The target is DNA polymerase III subunit chi from Calditrichota.

Target sequence: MSMTPALFLELRVAAKAKQTCDIVEALYEAGQKVALYTADTGTANKLNLLLWSWKQETFIPHVVYEHGLALFDPVILFGGTAPPPLPERVLLMYDPLPLDRLEGYARVIDFAEVYHEQKRQEGRQRYKAMRDSGRFDLQFMTLGAFLARENARR

Starting binder sequence: SEEEDNVMNEEDKKEAKKLIKEIKKILKELIKLVNKSKNPEAFKLIIEKMKKTLESIEEAYEKGKKKRFKKLVKAWKKLEPRLLMKLSQ

Structure prediction before any mutation:
């Protein structure tokens, strides 16, 4: 049985928006397509602006999803609405989604936000739920280790 | 931080100046196309990015920073086909 690859990235500091842009850049430079989910449209709009100005030496093609938009861009931001199944895309969960929304992607990425006790506990519960489901091939690593690995693969 | 940029020699400066002139011409033509489109505001962010990247290209040229200049030009050149593709939609 093919299990969905799932990765929890440990975040040790409260810089999630900038760290998310680092992750998106690494995924894009590795040739991977991304569906970036946020719980509300304001967060998606903030990340959209950060990606436009991210680094002057780079350009990460991206768009904020709107109803009827063709899904061509390598990075698509879904604010307030969960993306549909997109089997060639990495689901990057800026905010968590229910377990039943995590299948149908090439990989899912969630966060262990250990700088805040409540968020740390919530992340543990999501990790346990994924593990206990038996439907995910689950890995855990620091953000630094992930970025180093993705840079080496390019 | 990356290692310090190599300094532009005189041939590098000549080529860079010619390229900046070409980029400015292309951007001017692209802005005309955007202004003729049905919804020019839809392109505000990509035009702003192209303008800011051009400003950074000019700064790298004035400072003689060869590696930074090349990286910025590469980034700018990815934006042009993106804008043209969106204009065709």
């Amino acid at each position: 049985m093919s299990m969905t690859p799932a990765l929890f990235l440990e975040l040790r500091v409260a810089a999630k928006a900038k760290q998310t842009c680092d992750i998106v850049e690494a995924l894009y430079e590795a040739g991977q397509k991304v569906a970036l989910y946020t719980a509300d449209t304001g967060t998606a709009n903030k990340l959209n602006l950060l990606l436009w100005s991210w680094k002057q030496e780079t350009f990460i093609p991206h768009v904020v999803y709107e109803h009827g938009l063709a899904l061509f861009d390598p990075v698509i931001l879904f604010g307030g609405t969960a993306p549909p199944p997109l089997p060639e895309r990495v689901l990057l969960m800026y905010d968590p989604l229910p377990l039943d929304r995590l299948e149908g992607y090439a990989r899912v990425i969630d966060f262990a936000e250990v700088y805040h006790e409540q968020k740390r506990q919530e992340g543990r519960q999501r990790y346990k739920a994924m593990r206990d489901s038996g439907r995910f091939d689950l890995q855990f690593m620091t953000l630094g280790a992930f970025l180093a690995r993705e840079n080496a693969r390019r | 931080s990356e290692e310090e940029d190599n300094v532009m020699n005189e041939e590098d400066k000549k080529e860079a100046k010619k390229l900046i002139k070409e980029i400015k011409k292309i951007l001017k033509e692209l802005i005309k196309l955007v202004n003729k489109s049905k919804n020019p505001e839809a392109f505000k962010l990509i035009i702003e990015k192209m303008k800011k990247t051009l400003e950074s290209i000019e700064e790298a040229y004035e400072k003689g920073k060869k590696k930074r200049f090349k990286k910025l030009v590469k980034a700018w050149k990815k934006l042009e086909p993106r804008l043209l593709m969106k204009l065709s939609q």

All structures and outcomes here are computed by a structural model: they are plausible predictions that have not been checked by measurement.

## Variant 1

Q: The binder mutations are I to E at position 46 and R to Y at position 68. I46 rests against the target's W52, and R68 forms a salt bridge with its E57. Is this variant predicted to outperform the starting design at binding?

A: No, it is predicted to underperform, and the model cannot place it reliably. Putting a charge beside an aromatic ring and removing a salt bridge could each hurt, but their effects cannot be separated.

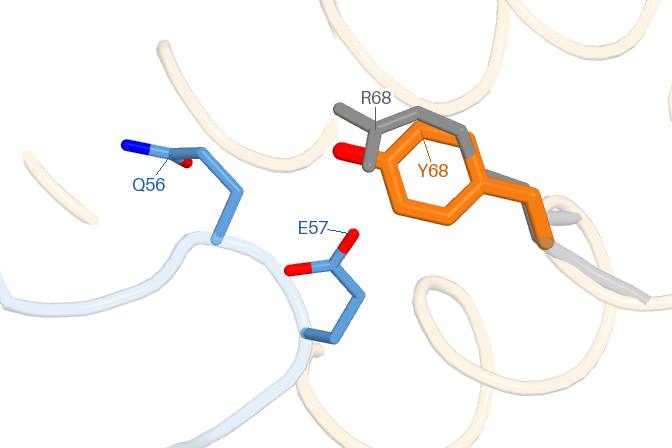
R to Y at position 68, overlaid on the earlier design's pose near Q56 and E57, with the old side chain gray, the new one orange and target residues blue. In every panel, a dashed line is a polar contact in that particular model; only those that persist from model to model count as bonds in the text.

## Variant 2

Q: The mutation is M to L at position 50, where the binder's methionine makes no consistent contact with the target. Determine whether predicted binding rises.

A: No, it falls in the model, with no dependable pose. The contacts do not explain this; branched leucine may fit between the binder's helices less well than flexible methionine.

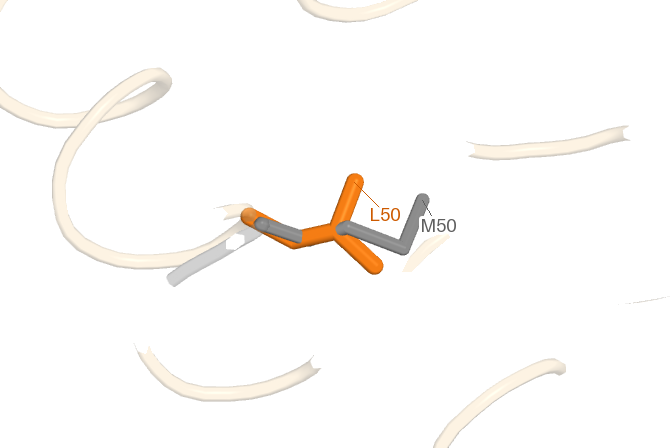
M to L at position 50, with no target residue near enough to draw.

## Variant 3

Q: The binder's T53 hydrogen-bonds to the target's Q56. Does T to S at position 53 give better predicted affinity than the starting design has?

A: No, predicted affinity is poorer, and the placement is uncertain. Serine keeps the hydroxyl but lacks threonine's methyl group, which may help hold that hydroxyl in position.

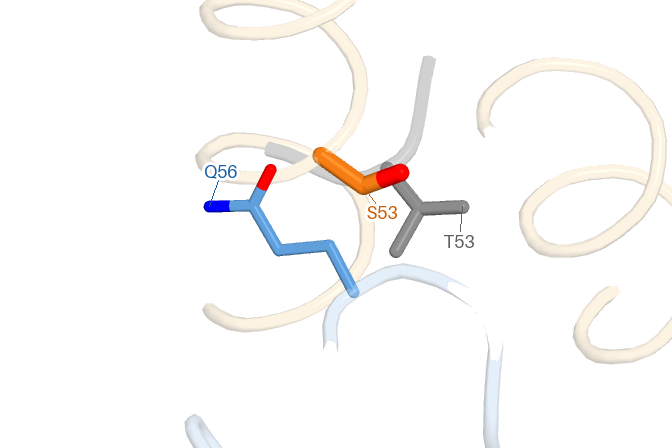
T to S at position 53, beside the target's Q56.

## Variant 4

Q: The binder's L72 lies against the target's Q56 and E57, while its R82 touches F59 and pairs with D73. What's the predicted binding verdict on L to A at position 72 with R to S at position 82?

A: Unfavorable: weaker predicted binding, without a trustworthy pose. Both side chains shrink and probably give up contact, though neither can be blamed alone.

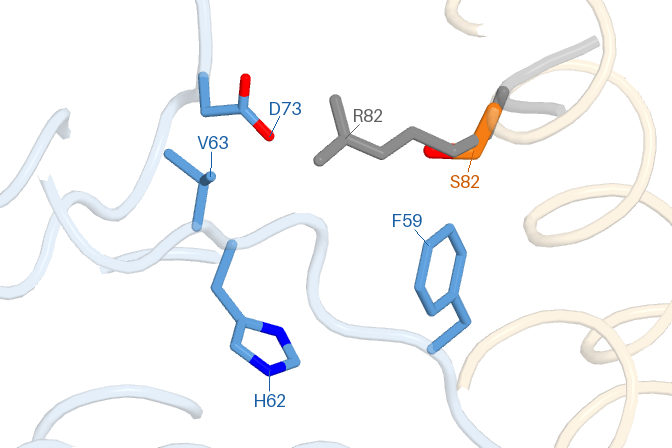
R to S at position 82, overlaid on the earlier pose near the target's F59, H62, V63 and D73.

## Variant 5

Q: This variant has L to R at position 45 and R to K at position 68. The binder's L45 nestles against the target's L49 and W52, and R68 pairs with its E57. Is it expected to outperform the starting design?

A: No, it is expected to underperform, and no clear binding arrangement emerges. Lysine preserves the charge at 68, so arginine on a hydrophobic patch is the likelier problem, though it is not tested alone.

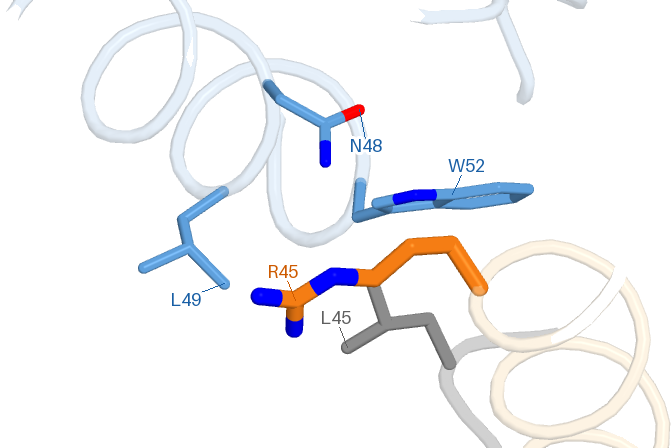
L to R at position 45, near the target's N48, L49 and W52.

## Variant 6

Q: The binder's R82 touches the target's F59 and forms a salt bridge with its D73. Determine whether predicted binding rises after R to H at position 82.

A: Yes, it rises sharply in the model, making this the best design so far. H82 sits against the target's F59 and P61, while the binder's K86 takes over the salt bridge to D73. A compact ring probably suits these nonpolar rings better than a long, charged side chain.

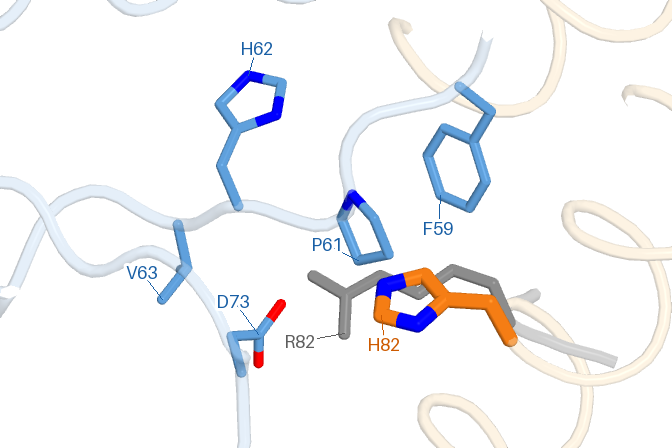
R to H at position 82, with the target's F59, P61, H62, V63 and D73.

## Variant 7

Q: In the best design so far, A75 touches the target's T58 and L79 touches its F59. Does A to G at position 75 with L to G at position 79 give better predicted affinity?

A: Yes, much better predicted affinity, and both mutations are carried forward with H82. G75 only grazes the target's E57 and F59, and G79 grazes F59. However, the binder's I46 now reaches F59, and its K49 gains hydrogen bonds to the target backbone at W52 and Q56. Removing side chains may let this target loop settle closer, though neither glycine can be credited alone.

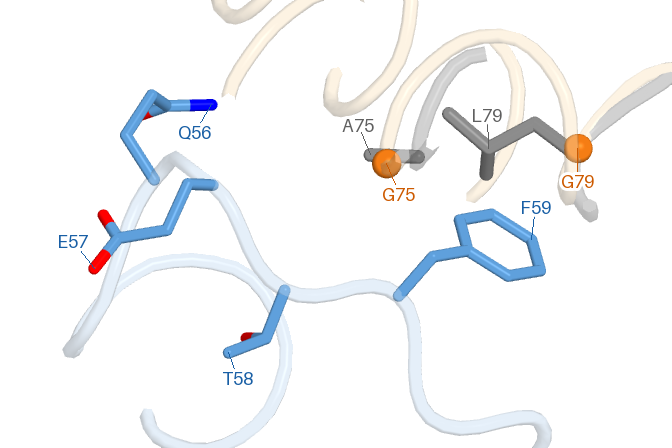
A to G at position 75 and L to G at position 79, along the target's Q56, E57, T58 and F59.

## Variant 8

Q: The binder's T53 hydrogen-bonds to both the backbone and side chain of the target's Q56. What's the predicted binding verdict on T to V at position 53?

A: Unfavorable: far weaker predicted binding. V53 hardly reaches Q56. The binder's S56 picks up a hydrogen bond to that glutamine, but its L72 loses contact with it and its R68 loses the salt bridge to E57. Valine keeps threonine's shape and serine its hydroxyl, so the position apparently needs both.

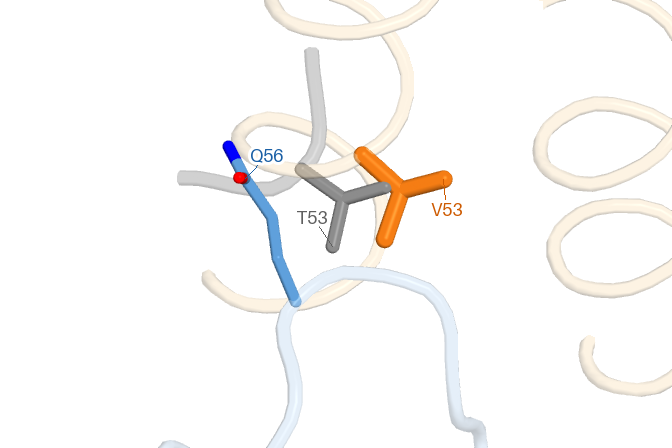
T to V at position 53, beside the target's Q56.

## Variant 9

Q: The binder's G75 lightly brushes the target's E57 and F59. With G to E at position 75, is the variant predicted to outperform the best design so far?

A: No, it is predicted to underperform by a wide margin, and its pose is unreliable. Glutamate probably crowds the loop and brings a negative charge close to the target's E57.

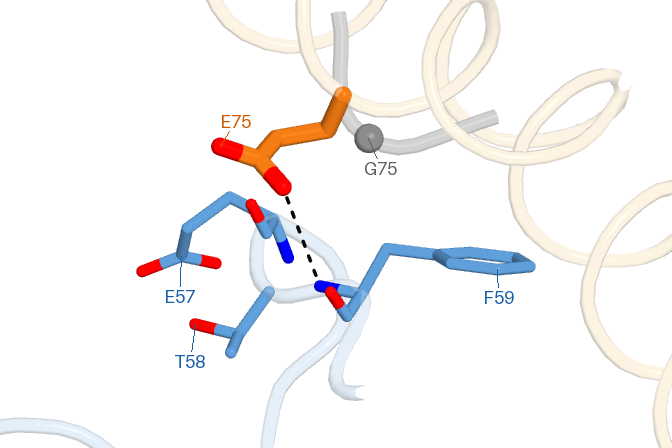
G to E at position 75, facing the target's E57, T58 and F59.

## Variant 10

Q: The binder's L72 leans on the target's Q56 and E57. Determine whether predicted binding rises after L to I at position 72.

A: No, it falls steeply in the model. I72 keeps only the E57 contact. The binder's S56 now touches the target's Q56, but T53 loses its hydrogen bond to that side chain. Isoleucine branches nearer the backbone and may not support the glutamine as leucine does.

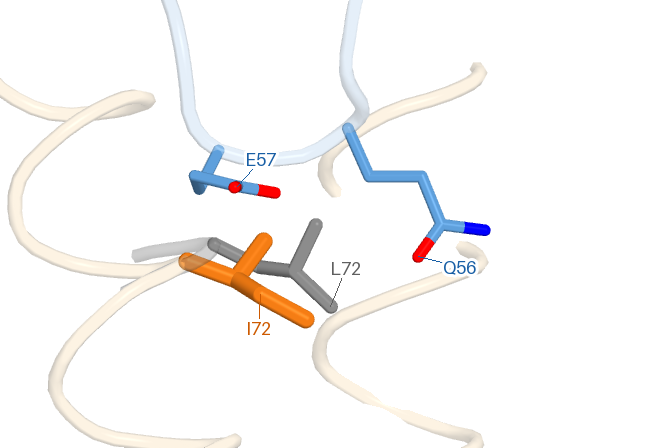
L to I at position 72, next to the target's Q56 and E57.

## Variant 11

Q: The binder's G75 just skims the target's E57 and F59. Does G to D at position 75 give better predicted affinity than the best design so far has?

A: No, predicted affinity is much poorer, with no convincing pose. The shorter acid fares like glutamate, suggesting that bulk, negative charge or both are unwelcome here.

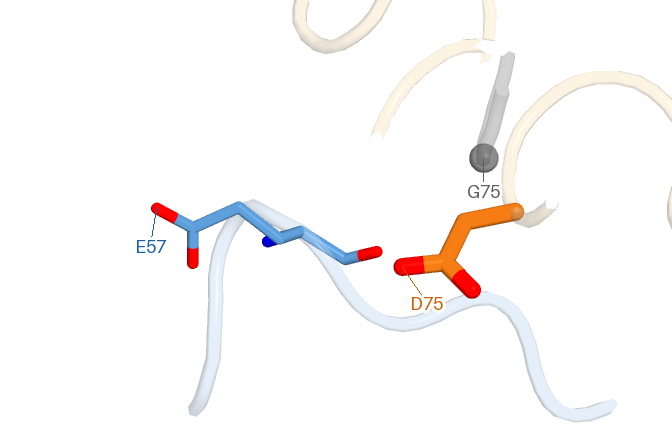
G to D at position 75, near the target's E57.

## Variant 12

Q: The binder's K49 hydrogen-bonds to the target backbone at W52, K55, Q56 and T58, and lies along W52 and F59. What's the predicted binding verdict on K to Y at position 49?

A: Unfavorable: much weaker predicted binding. Y49 contacts W52, Q56 and F59 but keeps only the Q56 backbone bond. The binder's K52 and S56 gain hydrogen bonds to the target's Q56, while T53 loses its bond to that residue's backbone and K78 its salt bridge to the target's E29. Tyrosine probably cannot replace an ammonium group that serves a cluster of backbone carbonyls.

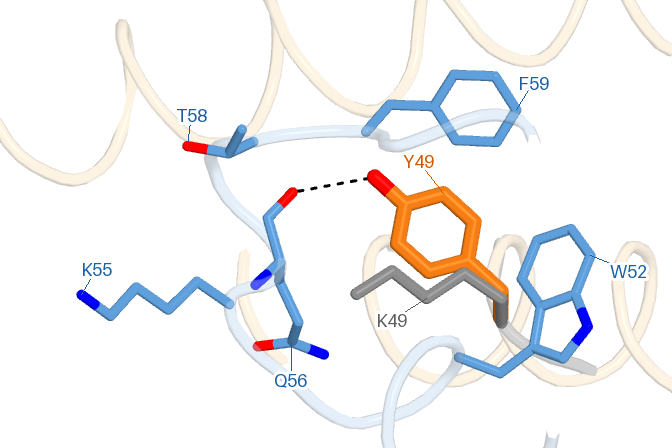
K to Y at position 49, among the target's W52, K55, Q56, T58 and F59.

## Variant 13

Q: The mutations are L to E at position 45 and L to I at position 72. The binder's L45 covers the target's L49 and W52, and L72 meets its Q56 and E57. Is this variant expected to outperform the best design so far?

A: No, it is expected to underperform badly. E45 hydrogen-bonds to the target's N48 and W52 and still touches W52, but leaves L49; I72 scarcely reaches E57. The binder's R68, K71 and K86 gain contacts with Q56, E57 and F72 respectively, while T53 loses its bonds to Q56 and K78 leaves F59. I72 alone is already costly, so the effect of E45 is unclear.

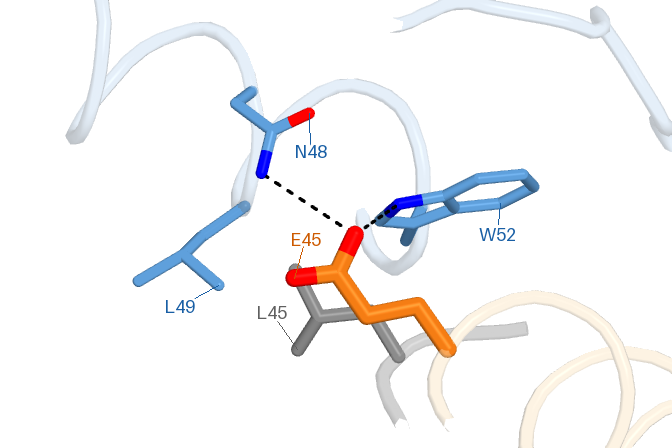
L to E at position 45, near the target's N48, L49 and W52.

## Variant 14

Q: The binder's K52 grazes the target's Q56, and its K86 pairs with D73. Determine whether predicted binding rises after K to P at position 52 with K to E at position 86.

A: No, it drops heavily in the model, which finds no secure placement. Proline may disrupt the binder's third helix, and E86 would be expected to repel D73. Either could be responsible.

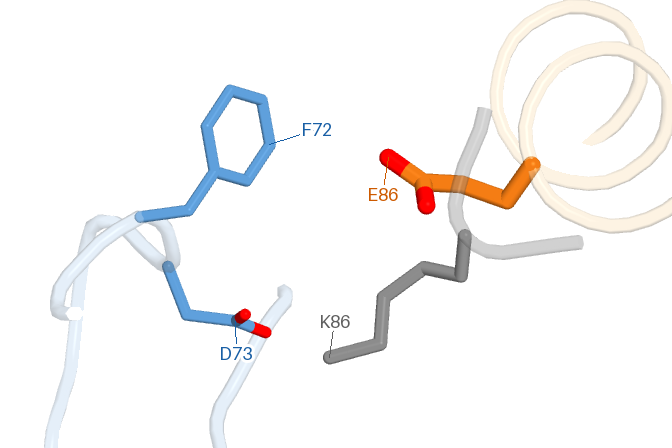
K to E at position 86, overlaid on the earlier pose near the target's F72 and D73.

## Variant 15

Q: The binder's I46 rests on the target's W52 and F59. Does I to P at position 46 give better predicted affinity than the best design so far has?

A: Yes, better predicted affinity, so P46 is carried forward. It keeps both aromatic contacts. The binder's M50 now meets F59, H82 reaches F72, and K49 trades its bond to the Q56 backbone for close contact with that residue; K78 leaves F59. Although proline often strains helices, its compact ring may fit these aromatic side chains more snugly.

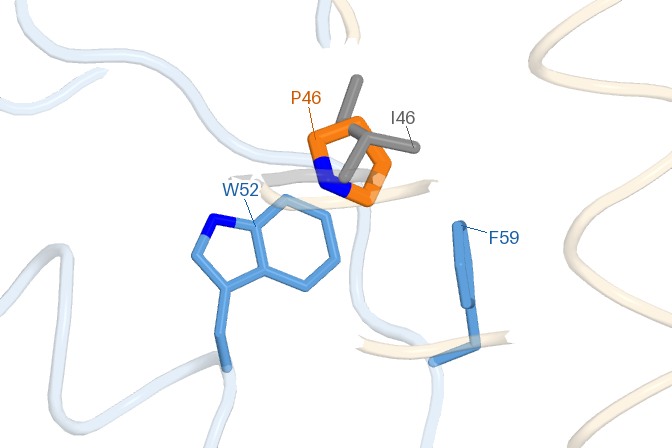
I to P at position 46, against the target's W52 and F59.

## Variant 16

Q: The binder's P46 sits against the target's W52 and F59. What's the predicted binding verdict on P to W at position 46?

A: Unfavorable: far weaker predicted binding. W46 touches both and adds the target's P61, and the binder's K86 presses against D73. But K49 loses its bond to the W52 backbone and its contact with Q56, and T53 loses its bond to the Q56 side chain. The large ring probably pushes the loop away from these partners.

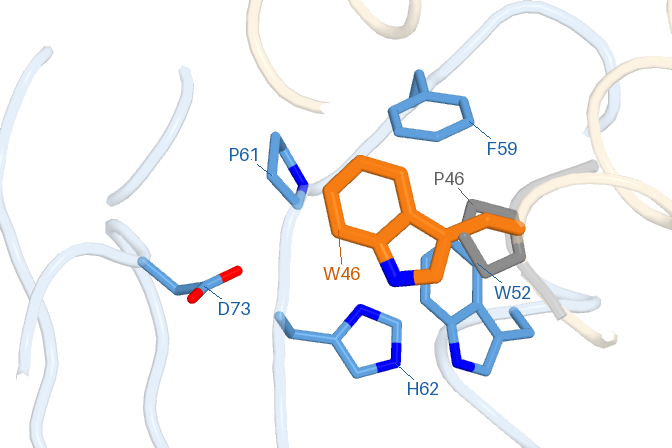
P to W at position 46, with the target's W52, F59, P61, H62 and D73.

## Variant 17

Q: The binder's K52 makes only glancing contact with the target's Q56. With K to A at position 52, is the variant predicted to outperform the best design so far?

A: No, they are predicted to perform alike, so K52 stays. A52 touches Q56 just as lightly, suggesting that the lysine side chain contributes little.

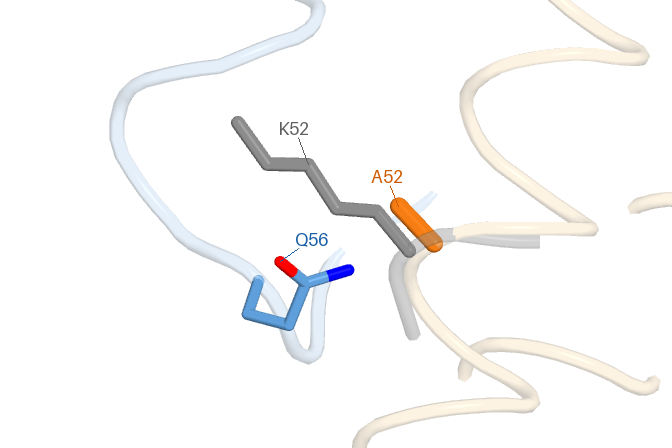
K to A at position 52, near the target's Q56.

## What the predictions favor

The best design overall is variant 15, carrying P46, G75, G79 and H82. It has a confidently modelled interface and is predicted to bind far better than the starting design.

Final binder sequence: SEEEDNVMNEEDKKEAKKLIKEIKKILKELIKLVNKSKNPEAFKLPIEKMKKTLESIEEAYEKGKKKRFKKLVKGWKKGEPHLLMKLSQ

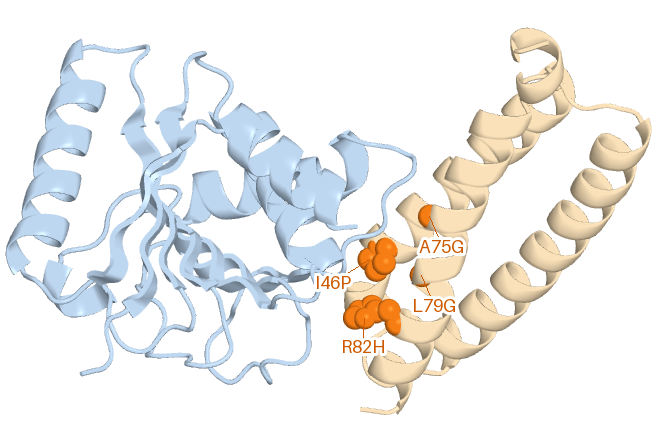
The final complex, with the target pale blue, the binder pale orange and side chains that differ from the start as orange spheres.

The predictions favor a close fit of the binder's third and fourth helices around the target's W52 and its loop from K55 to F59. On the third helix, L45 covers the target's L49 and W52, compact P46 meets W52 and F59, and M50 adds contact with F59. Lysine at binder position 49 engages the target backbone, and threonine at 53 holds Q56.

On the fourth helix, the model prefers leucine at 72 against the target's Q56 and E57, glycines together at 75 and 79, and histidine at 82, which finally touches P61 and F72 and hydrogen-bonds to D73. The binder's R68, K78 and K86 pair with the target's E57, E29 and D73 respectively, though none is tested alone.

The predictions argue against acids at binder position 75, large rings at 46 or 49, and even the conservative substitutions tried at 50, 53 and 72. Charges at 45 or 46, proline at 52 and an acid at 86 are also suspect, but appear only in paired mutations. Here, leaving room for the target's loop seems to matter more than adding bulk.